Substitutions in a minibinder designed against sigma factor SigM

Target, RNA polymerase sigma factor SigM from Peptostreptococcus: MKKTDFEKIYSQYHKNLYIYALSLCGDPNLSETLVQNTFTKAYLSYKPGGSLKFWLSKVLKNEFLNHIRHEAKFVDDPQLVFDKLHSDDNPINILIEEENMREIAIAISLLPINQRSVIMYRIYMQLTDKEISQIIGTSEVNIRKIRSRARQNLKKILEERNIGDRYDRQKRK

Starting binder, 63 residues: MRPIIKEFFRALRTGKTPSKEEMKYYAQDALSLFIGGDDDDDDDDDDAFELLLELLYFYIILR

Backbone model:
């Protein structure tokens, strides 16, 4: 790819990709390494004609799987370790100044991993259900079901934390 | 019931980045709609859910 095209793509997607990586691993240094490796591959290998966001997201996931395999020599299936990642105390939640949005991000972090992953691809990389289904390896119909479950669970979590009640008391009219 | 949703998506269409005060207002109203909405109206729940996700995107990525 041309140098000027790469600089535009880097400026456009670096923050999205970094925030996504950070949501996975919670480690700023590892996240930057994964992102740099991903953009290096994009500069060398990406060919226009498809969704760049999808391509970057897929490569980043593969870079992280490779990292897991490298760090744990006897990991038979790095996808299983990837699927078990937690976002508890993730630095992203600290970056959210607005109290309501911070509570929503915390509630999303409490979702089961399959639901959380679908939401994070939607939020951080703005991927379609079709694109998410291709990265995860399932059907679009299943992605829509997971999103519906995530919506129901998120509402339940927020209600159990009394988030809506505080605002309903002030806005009853 | 959805003036805040229409206003938010209108801002997105024009490329206007909402201010810190507008984002606080959108967040409060979207959360109230999501939690206080009638469970029998799935279309309203989907709209509020999508609004929350778009607000989170702008708050994390664009801010």
């Amino acid at each position: 790819m041309k140098k000027t095209d790469f600089e535009k793509i880097y400026s456009q997607y670096h923050k999205n990709l970094y925030i996504y990586a950070l949501s996975l691993c919670g480690d700023p240094n590892l996240s930057e390494t994964l992102v740099q490796n991903t953009f290096t591959k994009a500069y060398l290998s990406y060919k226009p004609g498809g969704s760049l966001k999808f391509w970057l997201s897929k490569v980043l996931k593969n870079e992280f799987l490779n990292h897991i395999r490298h760090e744990a020599k006897f990991v038979d299936d790095p996808q299983l370790v990837f699927d078990k990642l937690h976002s508890d105390d993730n630095p992203i939640n600290i970056l959210i100044e607005e109290e309501n949005m911070r509570e929503i991000a915390i509630a999303i972090s409490l979702l089961p991993i399959n639901q959380r992953s679908v939401i994070m691809y939607r939020i951080y990389m703005q991927l379609t259900d079709k694109e998410i289904s291709q990265i995860i390896g399932t059907s679009e119909v299943n992605i829509r079901k997971i999103r519906s479950r995530a919506r129901q669970n998120l509402k339940k979590i927020l209600e159990e934390r009394n988030i809506g009640d505080r605002y309903d008391r002030q806005k009853r009219k | 019931m959805r003036p805040i949703i229409k206003e938010f998506f209108r801002a997105l269409r024009t490329g206007k980045t909402p201010s810190k005060e507008e984002m606080k207002y959108y967040a409060q109203d979207a959360l109230s709609l999501f939690i206080g909405g009638d469970d029998d109206d799935d279309d309203d729940d989907d709209d509020a859910f999508e609004l929350l996700l778009e607000l989170l995107y702008f708050y994390i990525i664009l801010r």

The site was a largely helical, hydrophobic surface that included target M101, I104, I119, I123, L154 and L158, bordered by the basic R122, R147, R151 and K155. The binder lay against it with its second and third helices. All structures and binding outcomes described here were computed, and none was measured. Each variant was built on the best design so far, called the parent sequence, and compared with it.

A27P+L53F changed a helix 2 alanine resting on target M101 and a helix 3 leucine against target I119 and I123. Predicted binding was sharply reduced, and the binder could not be placed reliably. Proline may have disrupted the helix, or phenylalanine may have been too bulky.

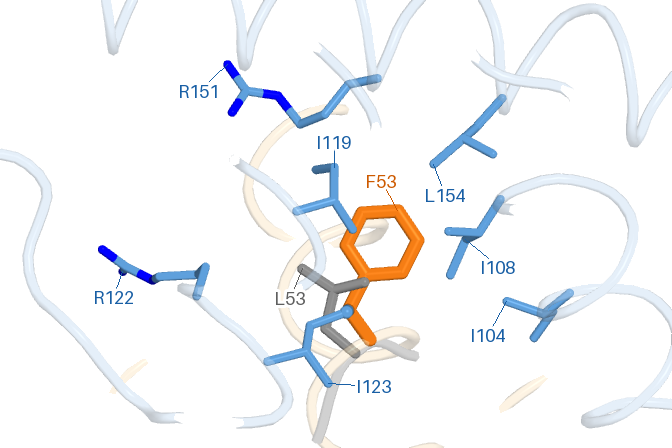
L53F near target I119 and I123, with the old side chain gray, the new one orange and target residues blue. Dashes in these pictures mark polar contacts in a single prediction; the description keeps to bonds found in a majority of the models.

I35R+D39Q+F49P+E50Y replaced an isoleucine touching target L158 and G164, a loop aspartate with no consistent partner, a phenylalanine against target I119, R151 and L154, and a glutamate paired with target R122 and R147. The modelled interaction became much weaker, with no dependable binding geometry. Proline within helix 3 and a charge at a hydrophobic contact were both plausible causes.

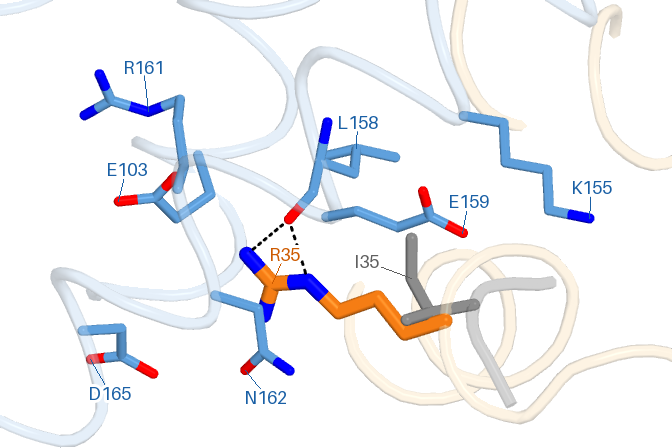
I35R near target K155, L158 and E159.

F49M+Y57F altered the same phenylalanine and a helix 3 tyrosine lying on target I123 and Q126. Predicted binding was reduced. Although both substitutions were chemically mild, the binder's placement became uncertain, leaving no contacts to explain the result.

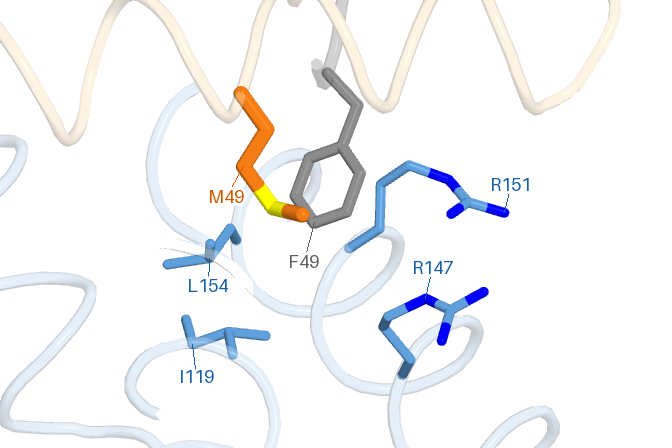
F49M among target I119, R151 and L154.

D45Q+R63Q neutralized a helix 3 aspartate salt-bridged to target R151 and K155, and the terminal arginine, which grazed target K15 and E97. The modelled interaction got stronger, and this variant became the parent sequence. Binder Q45 still rested against R151 without the salt bridges, while Q63 only brushed K15. The contacts did not explain the gain, but suggested that those bridges were dispensable.

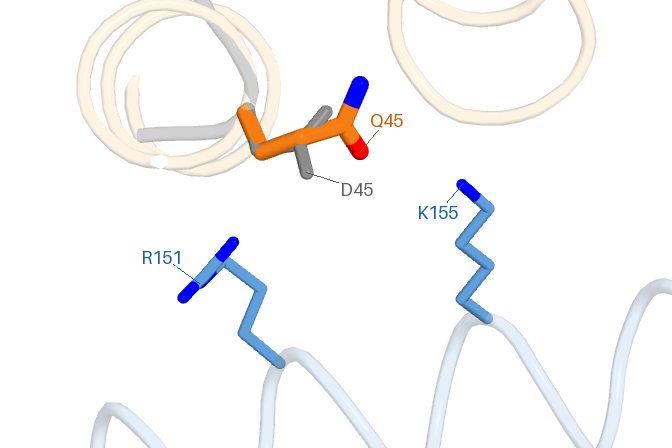
D45Q beside target R151 and K155.

L31A+F34Y+I35T+I61L changed the helix 2 face that covered target N100, L154, L158, I163 and their neighbours, along with a helix 3 isoleucine contacting target K15, N16 and I19. A large reduction in predicted binding followed, and no reliable complex emerged. Making the helix 2 side chains smaller or more polar probably cost hydrophobic packing, although no substitution was tested alone.

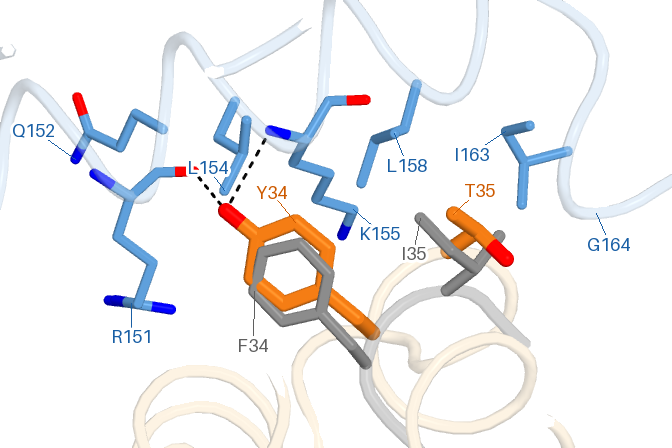
F34Y+I35T near target L154, K155 and L158.

In L53I+Y57F, the original leucine touched target I119 and I123, and the tyrosine touched I123 and Q126. The modelled interaction was much weaker. Binder I53 added target I108 and F57 shifted to target Y20 and Y124, while binder L55, I60 and I61 lost their packing against target M101, I92 and I19, respectively. This suggested that the end of helix 3 had settled less favorably.

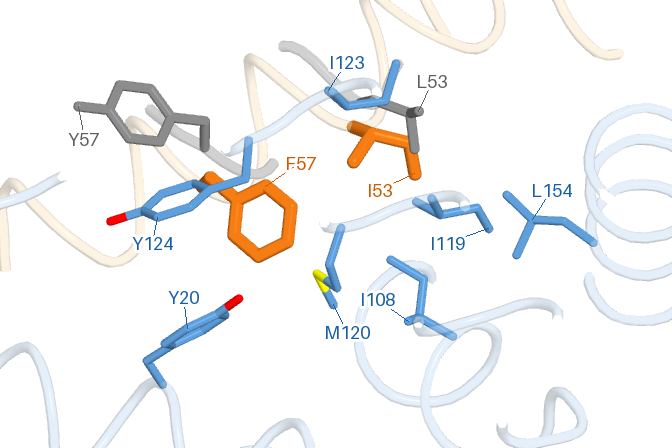
L53I+Y57F with target Y20, I108, I119, I123 and Y124.

E54M+Y57F combined the same tyrosine substitution with replacement of a helix 3 glutamate salt-bridged to target R122. Predicted binding was reduced. Binder M54 found no stable partner, F57 lay on target I123 and Y124, and binder Y59 and I61 parted from target I96 and I19. Either the lost charge pair or the missing hydroxyl could have contributed.

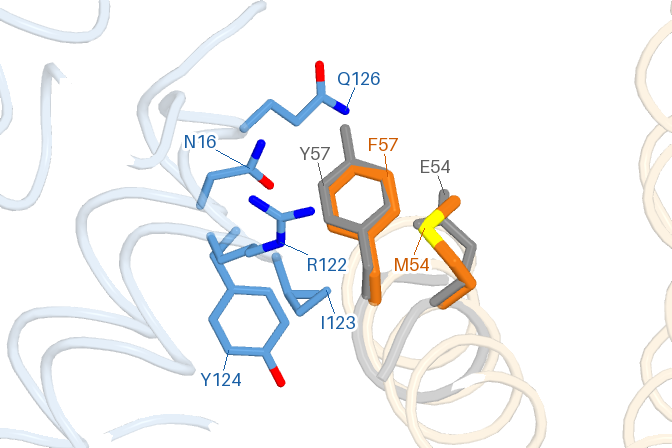
E54M+Y57F near target R122, I123, Y124 and Q126.

L31Q+S32P+F49Y+L52V affected both contacting helices. In helix 2, L31 had met target N100 and I163, and S32 had skimmed Y167 and K171; in helix 3, F49 had met target I119, R151 and L154, and L52 had met I104. Predicted binding was greatly reduced, and the binder's position was unresolved. A helical proline and added polarity at hydrophobic contacts were likely liabilities.

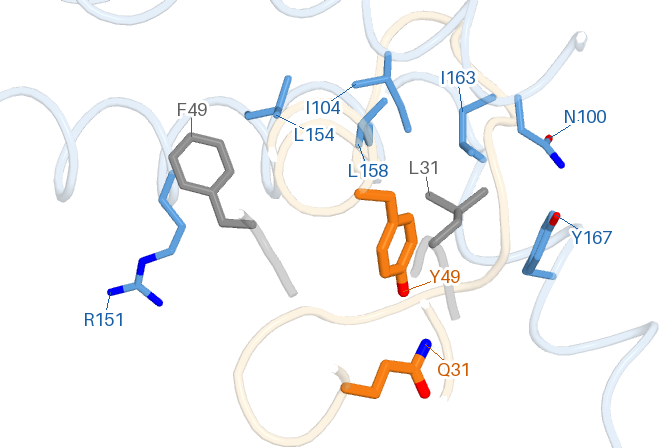
L31Q+F49Y, overlaid on the parent sequence's pose, near target N100, R151, L154 and I163.

S19T+I61L changed a loop serine without lasting target contact and the isoleucine that lay against target N16 and I19. The modelled interaction got weaker. Binder L61 kept a backbone hydrogen bond to target K15 but now packed against that lysine instead, and binder L55 lost target M101. Leucine's different branching may have fitted less well in this background.

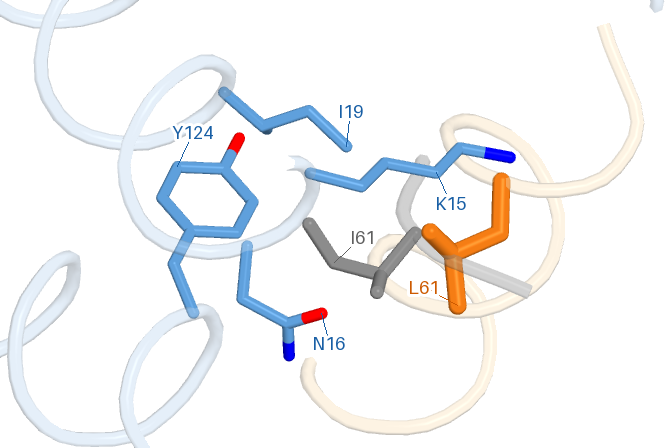
I61L beside target K15, N16 and I19.

K24H+L53I+F58E+I61L revisited the leucine on target I119 and I123 and the isoleucine on N16 and I19, and changed two residues without consistent contacts, K24 in helix 2 and F58 in helix 3. Predicted binding improved, and all four substitutions entered the parent sequence. Binder H24 hydrogen-bonded to target E98, and E58 formed a salt bridge with target K15. Binder I53 nestled among target I108, I119, M120 and I123, and L61 against K15, Y18 and I19. Since L53I and I61L had each appeared in poorer variants, the new polar contacts may have supplied the gain or helped those side chains settle.

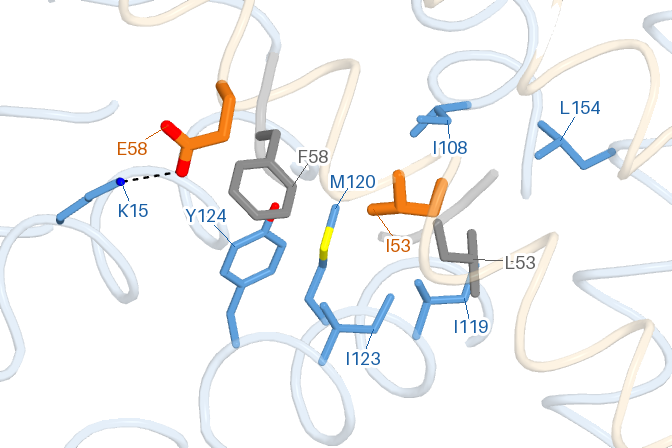
L53I+F58E with target K15, I108, I119, M120 and I123.

L55A+L61I shortened a helix 3 leucine lying on target M101 and reverted the residue against target K15, Y18 and I19. The result was a weaker modelled interaction. Binder I61 kept those partners, but A55 scarcely reached M101. Binder I53 and Y59 also lost contacts, while S32 and E54 gained some. Reduced cover of M101 was a reasonable, though unisolated, explanation.

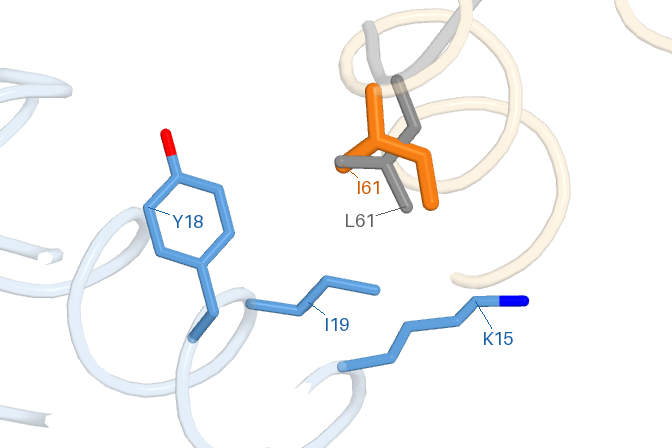
L61I beside target K15, Y18 and I19.

E50Q+E54M removed two helix 3 charges. Both glutamates touched target I123, and E50 also paired with target R122. Predicted binding was essentially unchanged, and the parent sequence was kept. Both new residues stayed on I123, M54 added target Y124, and binder E58 and Q63 gained hydrogen bonds, perhaps offsetting the lost salt bridge.

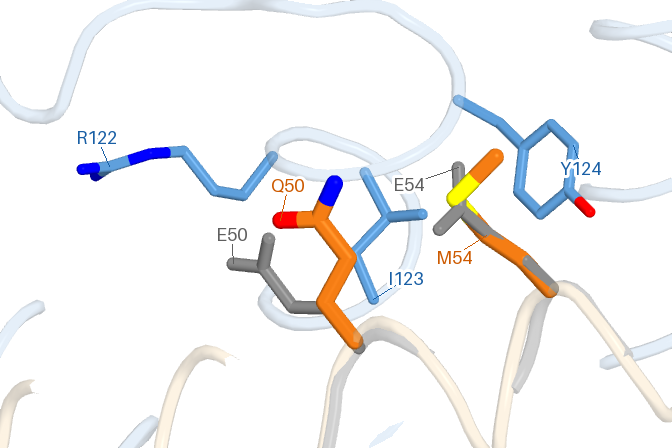
E50Q+E54M near target R122, I123 and Y124.

F49M+I60R replaced the phenylalanine against target I119, A150, R151 and L154 and a helix 3 isoleucine on target I92 and I96. The modelled interaction held about level, so neither substitution was retained. Binder M49 kept all its partners except A150, suggesting that a flexible hydrophobic chain could serve in this background. Binder R60 lay against target L22 and I96, probably using its aliphatic stem.

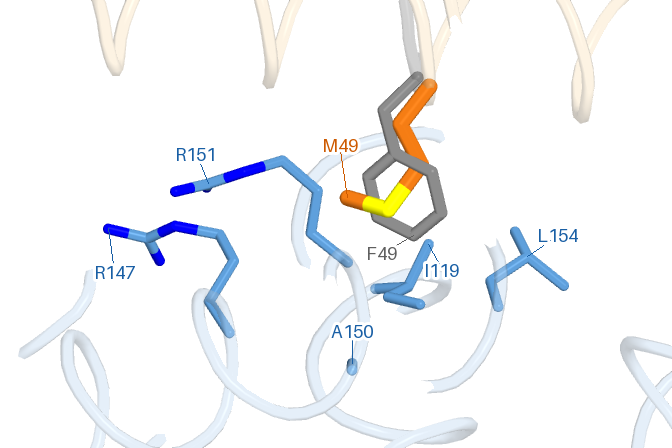
F49M among target I119, A150, R151 and L154.

M23R+A27N+Q45K+I53V changed two helix 2 residues at or near target M101, the glutamine on target R151, and the isoleucine among target I108, I119, M120 and I123. Predicted binding was severely reduced, with no trustworthy arrangement of the chains. Polar groups beside M101, repulsion between lysine and R151, or poorer filling by valine could each have been responsible.

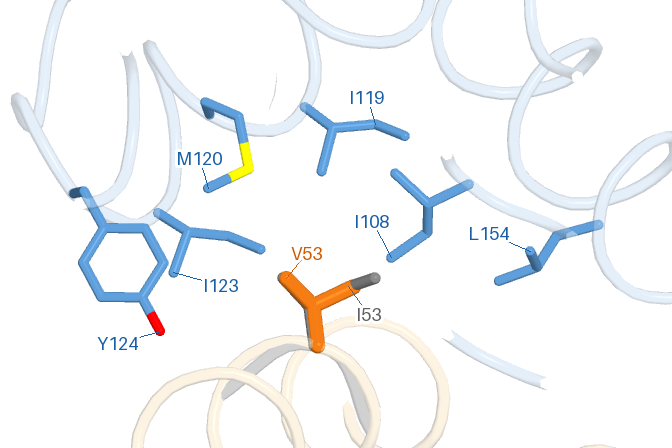
I53V among target I108, I119, M120 and I123.

H24A+F49M+L56F+Y57F altered the histidine bonded to target E98, the phenylalanine by target I119 and L154, a helix 3 leucine on target M101, I104 and A105, and the tyrosine, whose partners now included target I19, S23, M120 and Y124. There was no appreciable change in predicted binding, and the parent sequence stood. Binder A24 still touched E98 without the hydrogen bond, and M49 and F57 kept most of their contacts. The larger F56 also reached target I96 and I108, possibly compensating for packing lost by binder I53 and Y59.

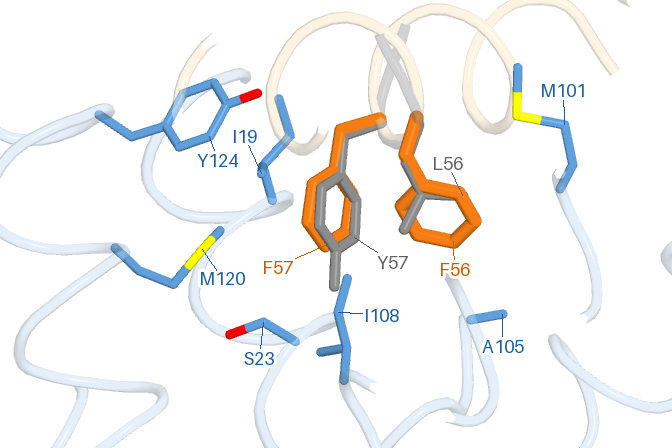
L56F+Y57F with target I19, M101, A105, I108 and Y124.

I35L+I60M exchanged a helix 2 isoleucine, which touched target E159 and G164 and made a backbone hydrogen bond to K155, and the isoleucine on target I92 and I96. The modelled interaction got stronger, and both substitutions were kept. Binder L35 lost the hydrogen bond but lay against target K155, I163 and Y167, while M60 added target L22 and A105. Binder M23 also settled onto target E98 and M101. Better hydrophobic fit was the likely reason, although the two contributions could not be separated.

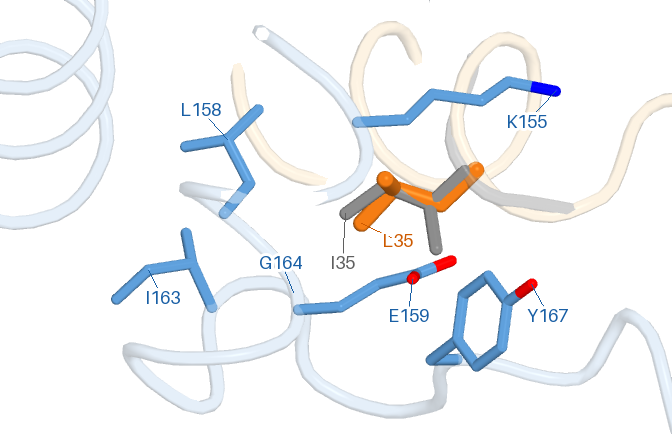
I35L near target K155, I163 and Y167.

This variant was the best overall, carrying K24H+I35L+D45Q+L53I+F58E+I60M+I61L+R63Q. Its predicted binding was greatly improved over the start, with moderate confidence in the modelled interface.

Final binder: MRPIIKEFFRALRTGKTPSKEEMHYYAQDALSLFLGGDDDDDDDQDDAFELLIELLYEYMLLQ

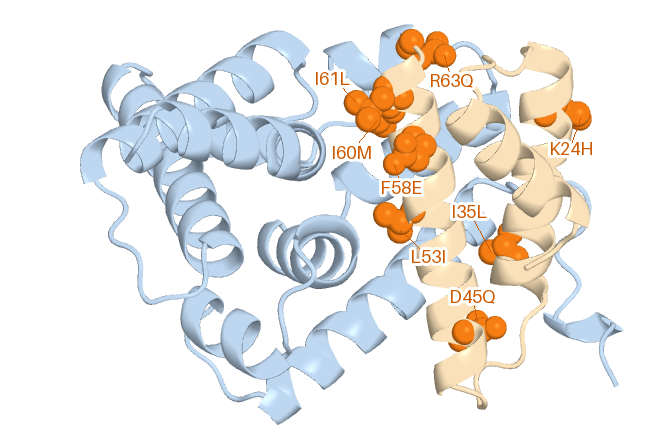
The final complex, with the target pale blue, the binder pale orange and side chains that differ from the start as orange spheres.

Overall, the predictions favored two intact helices presenting a broad hydrophobic face. On binder helix 2, L31, F34 and L35 covered the surface around target I104, L154, L158 and I163. On helix 3, the preferred pattern was a large nonpolar residue at 49, isoleucine at 53 against target I108, I119, M120 and I123, and leucines at 52, 55 and 56 over target M101 and I104. It continued with an aromatic ring at 57, most safely tyrosine, methionine at 60 reaching target L22 and A105, and leucine at 61 on target Y18 and I19. The choices at 49, 53, 57 and 61 appeared to depend on the accompanying substitutions.

At the rim, the predictions favored a design with polar partners for target E98 and K15, supplied by binder H24 and E58, and acidic residues near target R151 and K155, although charges at binder 45, 50 and 54 seemed dispensable. They disfavored variants that put proline into either contacting helix, or smaller or more polar residues across the central hydrophobic face. Every variant combined substitutions, so these position-level preferences remained inferences.